# Designing a minibinder against shikimate kinase

A phenylalanine on one of the target's helices stands out at this site, an aromatic ring among many charged side chains. The target is shikimate kinase from Hyphomicrobiales, and the starting design was a helical minibinder of 65 residues.

Target sequence: MHVVLVGMMASGKSSIGKVLSKTMNIPFLDIDKEIEFHEKRSIKSIFENSGERYFRKLESKIIIENLKEKKSTVIALGGGAFLNAAVRKNVNEKSISVWLDVNIESIITRVKKNQNRPLVEKKSDEEIKKIYEKRLKYYEMSKIHIDCNKKTKTECAEEIIFKLKNTGINENN

Starting binder: DEDEEREVIIDLAFFISDEIIEELKEEGIELTDDQKDFVLAFIYNLYEEGKYDKDETLEEIKKRI

A model of the two together, with the target as the first chain:
Amino acid sequence: MHVVLVGMMASGKSSIGKVLSKTMNIPFLDIDKEIEFHEKRSIKSIFENSGERYFRKLESKIIIENLKEKKSTVIALGGGAFLNAAVRKNVNEKSISVWLDVNIESIITRVKKNQNRPLVEKKSDEEIKKIYEKRLKYYEMSKIHIDCNKKTKTECAEEIIFKLKNTGINENN
Amino acid sequence: DEDEEREVIIDLAFFISDEIIEELKEEGIELTDDQKDFVLAFIYNLYEEGKYDKDETLEEIKKRI
């Protein structure tokens, strides 16, 4: 059974996903990296030479193909992937979706701390807030909701495992 | 952190591209699919370079379409 992490940029999908992967002893897959590996080019190059529609179709294809693999995997989605209805349907049918819920103020703070680009730092607050407002209803369709505010990545990973046991996902143990 | 920074840039580029496309549509300018792809790539590159400014970007896009 796959575990699929969804949530806003800077919610910890990769860092918490890696801790979860290590604790559960199953592989970790970052979909944006898998896209680049499959295409043997950067996402920048995909946008420049193939465009948005190609990227979104490729993203959907790679997610759905990896959900068909029998080996249980922790999968981190890009922030916008769960908005796609086919992706969301396949994720919720073939895996346990986990929303890493971080409040918008914390998301903005984390984005600003991680930026090397000062212009993005101050001009992005309203855009990030609008992205959050548009996406929230889709993240809420995930099976498990984890409040990641004021928690370490280890604490979040432990809470995920606890809730997975309560849904019967830990049948191999 | 380059993975987290990339995700931020991707999300912002998509959002801003959609806003610019809609703003042009309200002005009576309908972009082709190829022009929409240009807008996304252009915005992504500006964000990656730390040079994004909405008003300057909108004006430059109007010149190139």

All structures and binding outcomes here are predictions, with no affinity measurements behind them. In each round, a script made replacements in the working design, meaning the best binder so far.

## Round 1: F14H and E48S

Binder F14, in helix 1, lay against target F47, E52, F55 and R56. Binder E48, in helix 2, formed a salt bridge with target K44 and a backbone hydrogen bond to R117. The prediction was that, should these replacements be made, recognition would deteriorate.

H14 kept only target E52, and S48 hardly reached target K44. New polar contacts along helix 2 apparently could not make up for the lost packing and charge pairing. Neither replacement was kept.

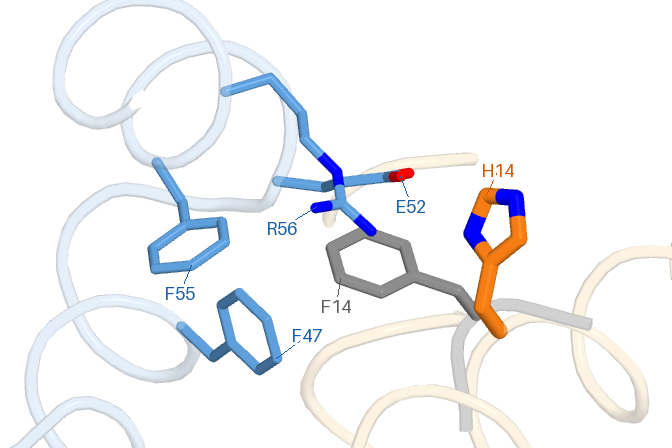
F14H beside target F47, E52, F55 and R56, with the old side chain gray, the new one orange and target residues blue. Throughout, dashed lines are the polar contacts of just the one model drawn; the text counts only contacts that most of the models share.

## Round 2: L40Q and K51Q

Binder L40, in helix 2, rested on target F47 and E52, while loop residue K51 grazed target L119. Predicted engagement by this variant waned, and it was set aside.

Q40 kept both neighbors and added hydrogen bonds to target E52, while Q51 remained peripheral. However, binder D37 lost its hold on target G51 and the E52 backbone, so the new bonds may merely have displaced existing ones.

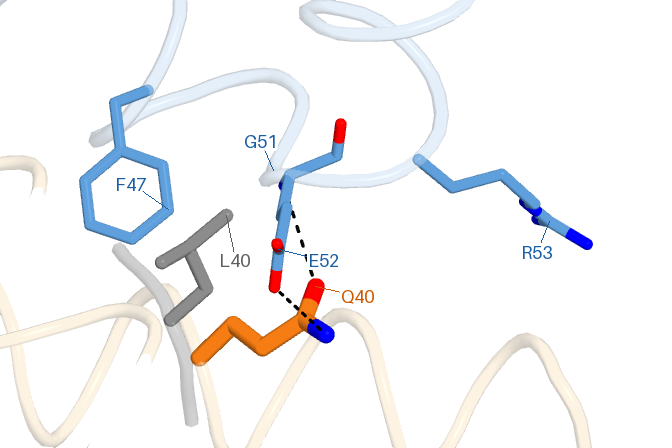
L40Q with target F47, G51, E52 and R53.

## Round 3: R6V and D18E

In helix 1, binder R6 formed a salt bridge with target E36, and D18 sat near the like charge of target E52. After these replacements, the modelled binder likely bound more loosely, so the working design stood.

V6 only brushed target I43, and E18 still faced target E52. The pair probably gave up an attraction without relieving a repulsion.

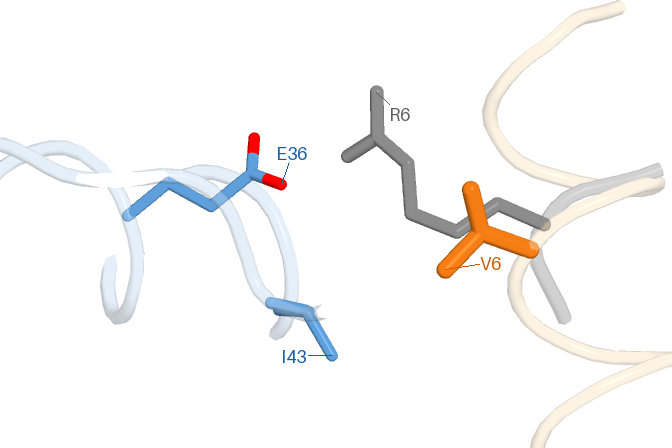
R6V with target E36 and I43.

## Round 4: E7P and E48H

Binder E7, in helix 1, touched target M9, paired with K13 and hydrogen-bonded to the G79 backbone. Binder E48 held target K44 and R117. With these replacements, recognition was expected to deteriorate sharply, and both were dropped.

No reliable bound arrangement emerged, leaving no new contacts to read. Proline lacks the backbone NH that a helix uses and may have distorted helix 1, though E48H could also have contributed.

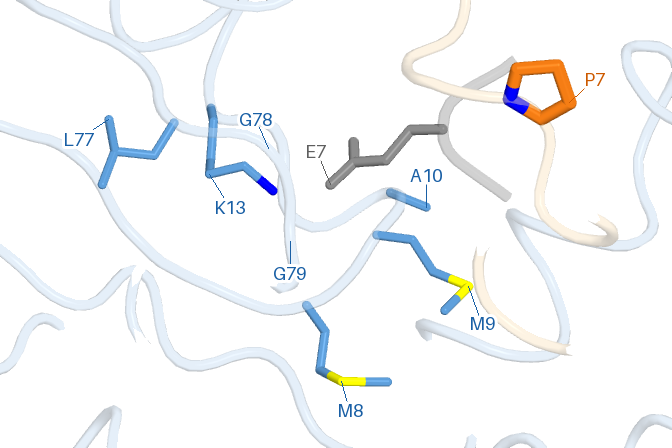
E7P with target M9, K13, G78 and G79.

## Round 5: L12E and E49V

Binder L12, in helix 1, leaned on target S124, and E49, in helix 2, scarcely met target R117. Computed engagement waned greatly, leaving the working design unchanged.

The variant could not be placed with confidence. One possible cause is the cost of putting a charge where leucine had packed, but this was not separated from E49V.

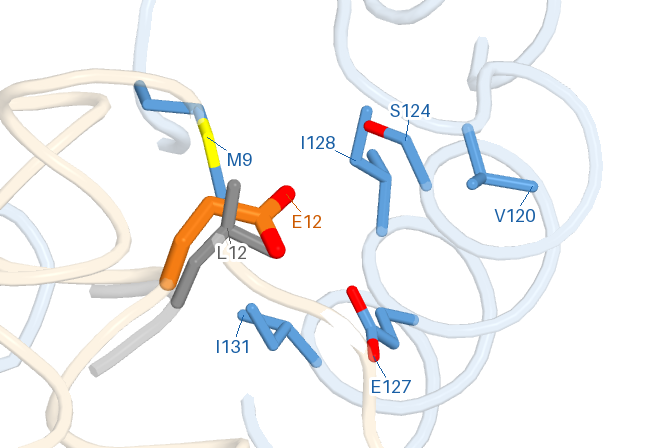
L12E with target M9, S124, E127 and I128.

## Round 6: E7M and E19L

Both glutamates of binder helix 1 made salt bridges, E7 with target K13 and E19 with target K130. After these replacements, the binder was predicted to bind tighter, and it became the working design.

M7 nestled against target K13 and A76, and L19 against target E127. Binder D1 gained contacts with target S15 and K18, while E4 gained a hydrogen bond to the target's G12 backbone. A better seated N-terminus may have outweighed the lost salt bridges.

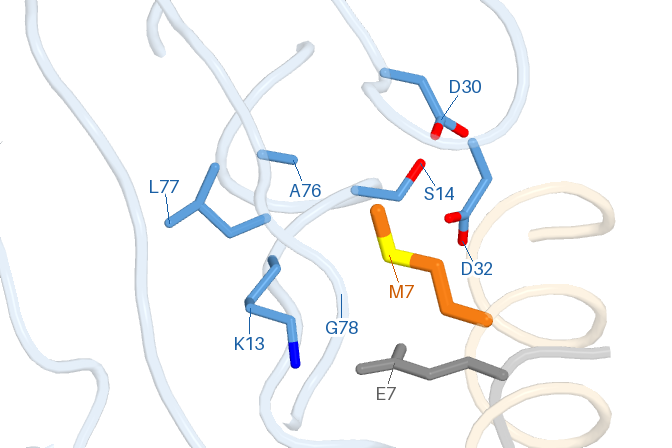
E7M with target K13, D30, D32 and A76.

## Round 7: E4D and R6Q

Binder E4, early in helix 1, now hydrogen-bonded to the target backbone from G12 through S15, while R6 paired with target E36. Should both be replaced, the models indicated, recognition would deteriorate, so E4 and R6 stayed.

D4 left that backbone for a salt bridge with target K33, close to the negative D30. Q6 held target E36 by a hydrogen bond alone. Aspartate is one carbon shorter than glutamate and perhaps could not reach the same site.

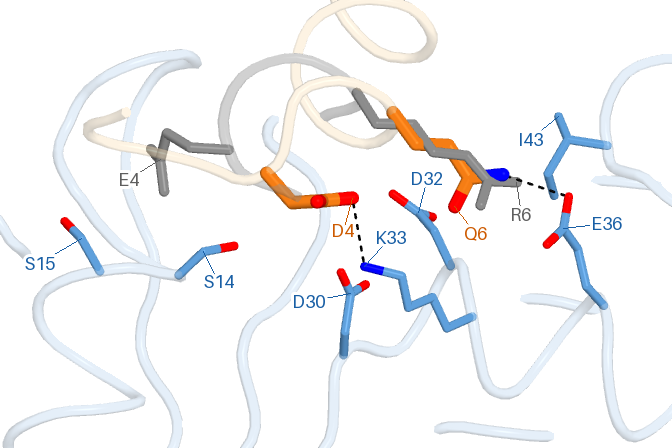
E4D and R6Q with target S14, S15, D30, K33 and E36.

## Round 8: E4L and L12N

Binder E4 held that same stretch of backbone, and L12 now lay against target M9. Predicted engagement fell steeply, and the variant was discarded.

Its placement was too uncertain to interpret. A leucine side chain cannot accept hydrogen bonds, and asparagine is a poor partner for methionine, so either replacement could have hurt.

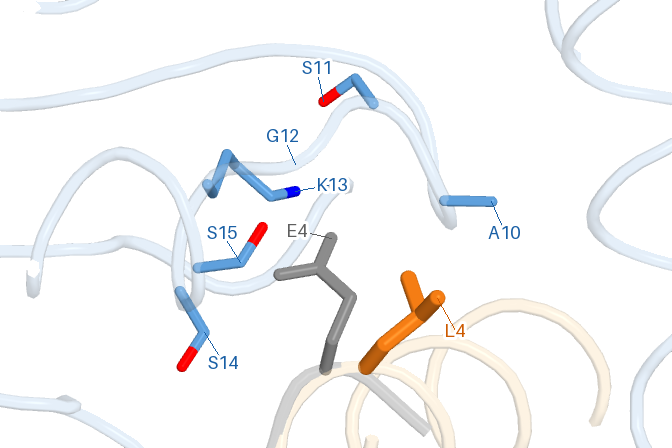
E4L with target G12, K13, S14 and S15.

## Round 9: F15Y and G50F

Binder F15, in helix 1, touched target E127 and I131, and loop residue G50 made a backbone hydrogen bond to target R117. After these replacements, the modelled binder likely bound far more loosely, and neither was retained.

Y15 added target K130 and a hydrogen bond to the E127 backbone. F50 lay against target N116 and R117 without glycine's hydrogen bond. These contacts do not explain so large a drop, although the loop may have needed glycine's flexibility.

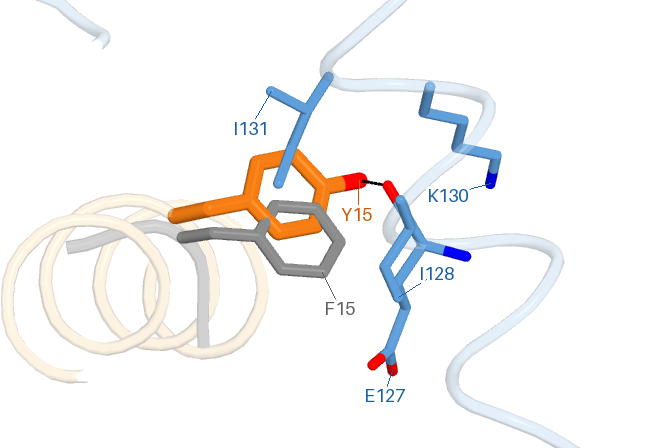
F15Y with target E127, I128, K130 and I131.

## Round 10: I9L and D37E

Binder I9, in helix 1, had no steady partner, while D37, in helix 2, touched target G51 and bonded to the E52 backbone. With this pair, recognition was predicted to deteriorate markedly, so the working design held.

L9 skimmed target Q115. E37 kept target G51, shifted its hydrogen bond to the R53 backbone and gained a salt bridge with that arginine. Binder Y44 lost target I43, but the contacts leave the size of the decline unexplained.

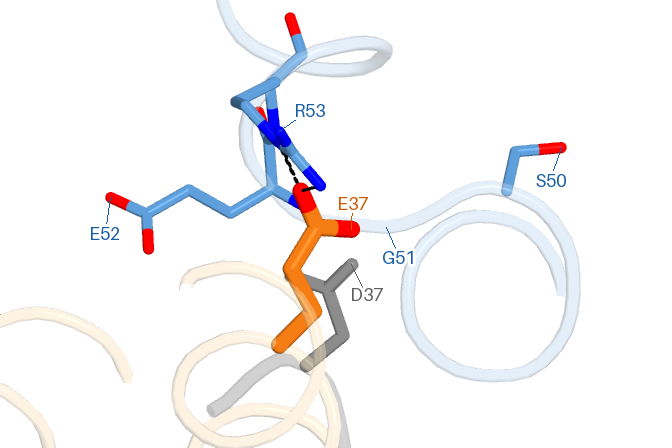
D37E with target S50, G51, E52 and R53.

## Round 11: M7R and F15T

Binder M7 sat against target K13 and A76, and F15 against target E127 and I131. Computed engagement by the variant waned, and it was not carried forward.

R7 formed salt bridges with target D30 and D32 and hydrogen bonds with S14 and the L77 backbone. T15 kept only target I131. Binder D1 and E4 both lost contacts, suggesting that a disturbed N-terminus, thinner packing at position 15, or both outweighed the new charge pairs.

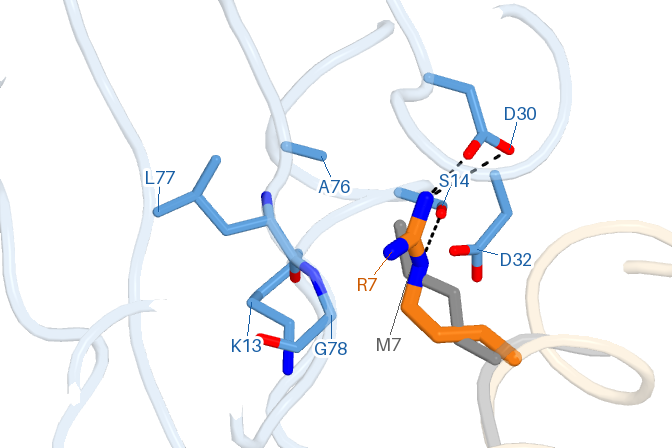
M7R with target S14, D30, D32 and L77.

## Round 12: E5Y and F15Q

Binder E5, in helix 1, lightly touched target N114 and Q115, while F15 covered target E127 and I131. After these replacements, the binder was expected to bind much more loosely, and both were dropped.

No dependable complex was obtained. Polar glutamine may have suited target I131 poorly, or tyrosine may have crowded the edge of the interface.

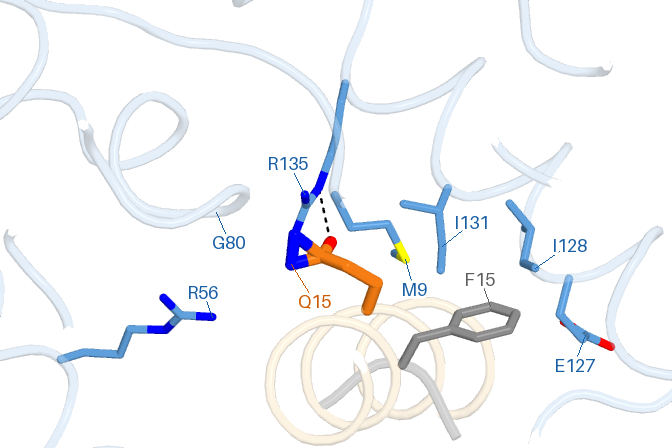
F15Q with target M9, E127, I131 and R135.

## Round 13: A41G and K54E

Binder A41, in helix 2, fitted against target F47 and E48, whereas K54, in helix 3, had no consistent contact. Should these replacements be made, recognition was forecast to deteriorate, so the working design remained.

G41 barely reached target F47, and E54 met target K122 and the like-charged E121. Lost methyl packing, a less stable helix and charge repulsion were all plausible costs.

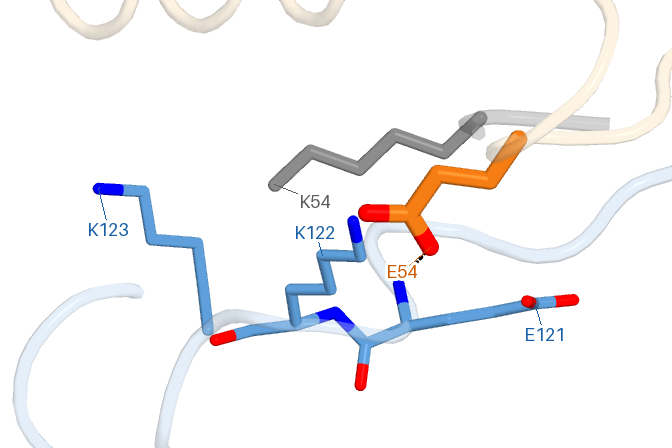
K54E with target E121, K122 and K123.

## Round 14: I9T and D11S

Binder I9 lacked a steady contact, but D11, also in helix 1, touched target M9 and formed a salt bridge with R135. Predicted engagement waned severely, and the pair was rejected.

The variant had no trustworthy bound position. Serine cannot supply a countercharge for target R135, which is a plausible cause, though threonine may also have weakened the helix.

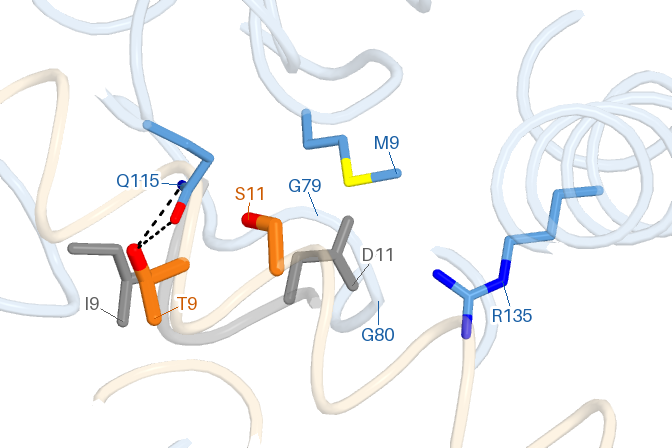
D11S and I9T with target M9, G79, Q115 and R135.

## Round 15: F15V and L19E

Binder F15 contacted target E127 and I131, and L19 also rested on target E127. After these replacements, the modelled binder likely bound tighter. This became the working design, keeping M7 and restoring the original E19.

V15 held both of phenylalanine's partners, while binder L12 gained target I128 and binder D3 settled against target K33. E19 touched target E127 despite their like charges. The smaller valine perhaps let helix 1 seat better, but it was not tested alone.

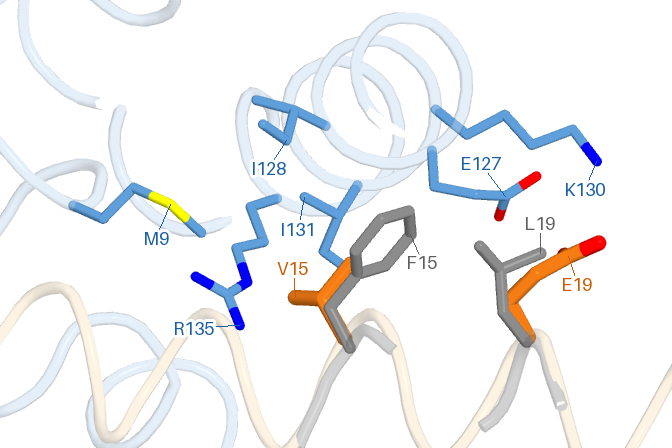
F15V and L19E with target E127, I128, K130 and I131.

## Round 16: E5I and V15F

Binder E5 now lay against target N114, and V15 against target E127 and I131. With these replacements, recognition was predicted to deteriorate greatly, so E5 and V15 stayed.

I5 kept target N114, and F15 added target K130. Binder D1, D3 and E4, however, lost contacts with target S15, K18 and G12, respectively. Either replacement might have shifted the helix and loosened its N-terminal end.

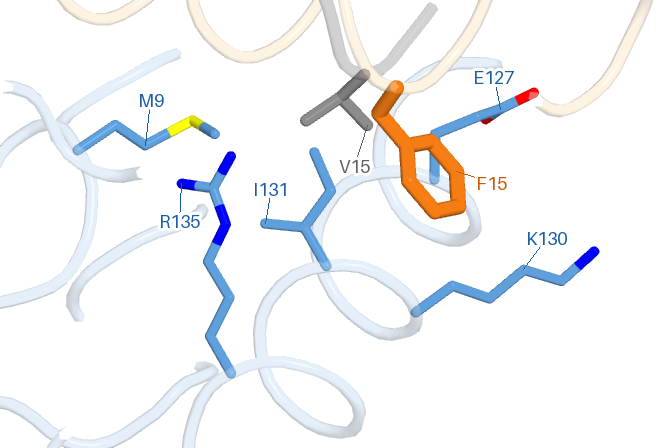
V15F with target E127, K130 and I131.

## Round 17: F14H and V15F

Binder F14 sat among target F47, E52, F55 and R56, while V15 touched target E127 and I131. Computed engagement waned sharply, and the working design was kept.

The bound arrangement was unreliable. Both variants carrying H14 fared worse, consistent with a preference for the larger, less polar phenyl ring, although each had another replacement too.

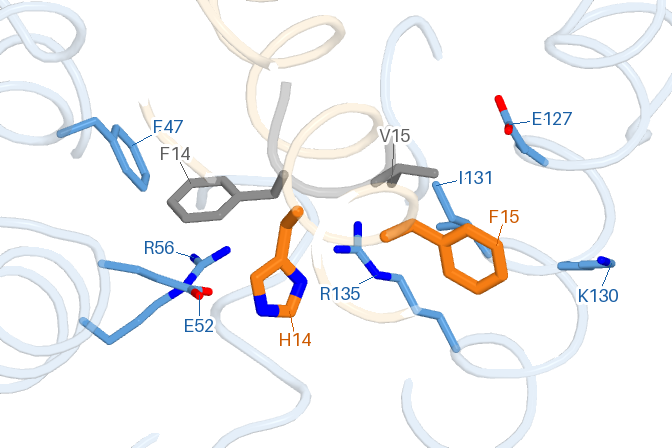
V15F and F14H with target F47, E52, R56, E127 and I131.

## The final design: E7M and F15V

The best design came from round 15 and differed from the start only by E7M and F15V. Its predicted binding was far better than the starting binder's, and its interface was modelled with confidence.

Final binder: DEDEERMVIIDLAFVISDEIIEELKEEGIELTDDQKDFVLAFIYNLYEEGKYDKDETLEEIKKRI

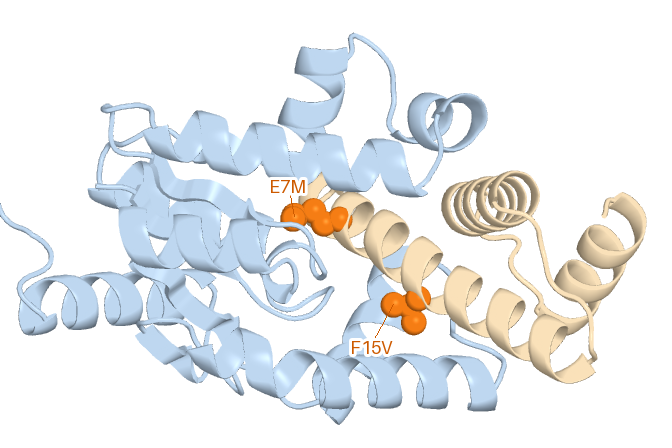
The final complex, with the target pale blue, the binder pale orange and the side chains changed by E7M and F15V as orange spheres.

## What this target wants from a binder

Because replacements came in pairs, preferences at single positions are inferences. The predictions favored an acidic start to helix 1, with binder E4 reaching the target backbone from G12 to S15, and D1 and D3 meeting target lysines. Further along, they favored arginine at 6 for target E36, methionine at 7 against target A76, and aspartate at 11 for target R135.

For packing, the predictions favored leucine at 12 against target M9 and I128, and a compact nonpolar valine at 15 against target I131. Binder F14, L40, A41 and Y44 surrounded target F47, while binder D37 held the target's E52 backbone nearby.

The predictions argued against proline or glycine at the helical positions tried, a shorter or nonpolar residue at 4, and more polar side chains at 12, 14, 15 and 40. Variants that lengthened binder D37 or filled out G50 also did poorly. Extra hydrogen bonds and salt bridges often appeared in designs predicted to bind more weakly, so each new contact is best weighed against whatever it displaces.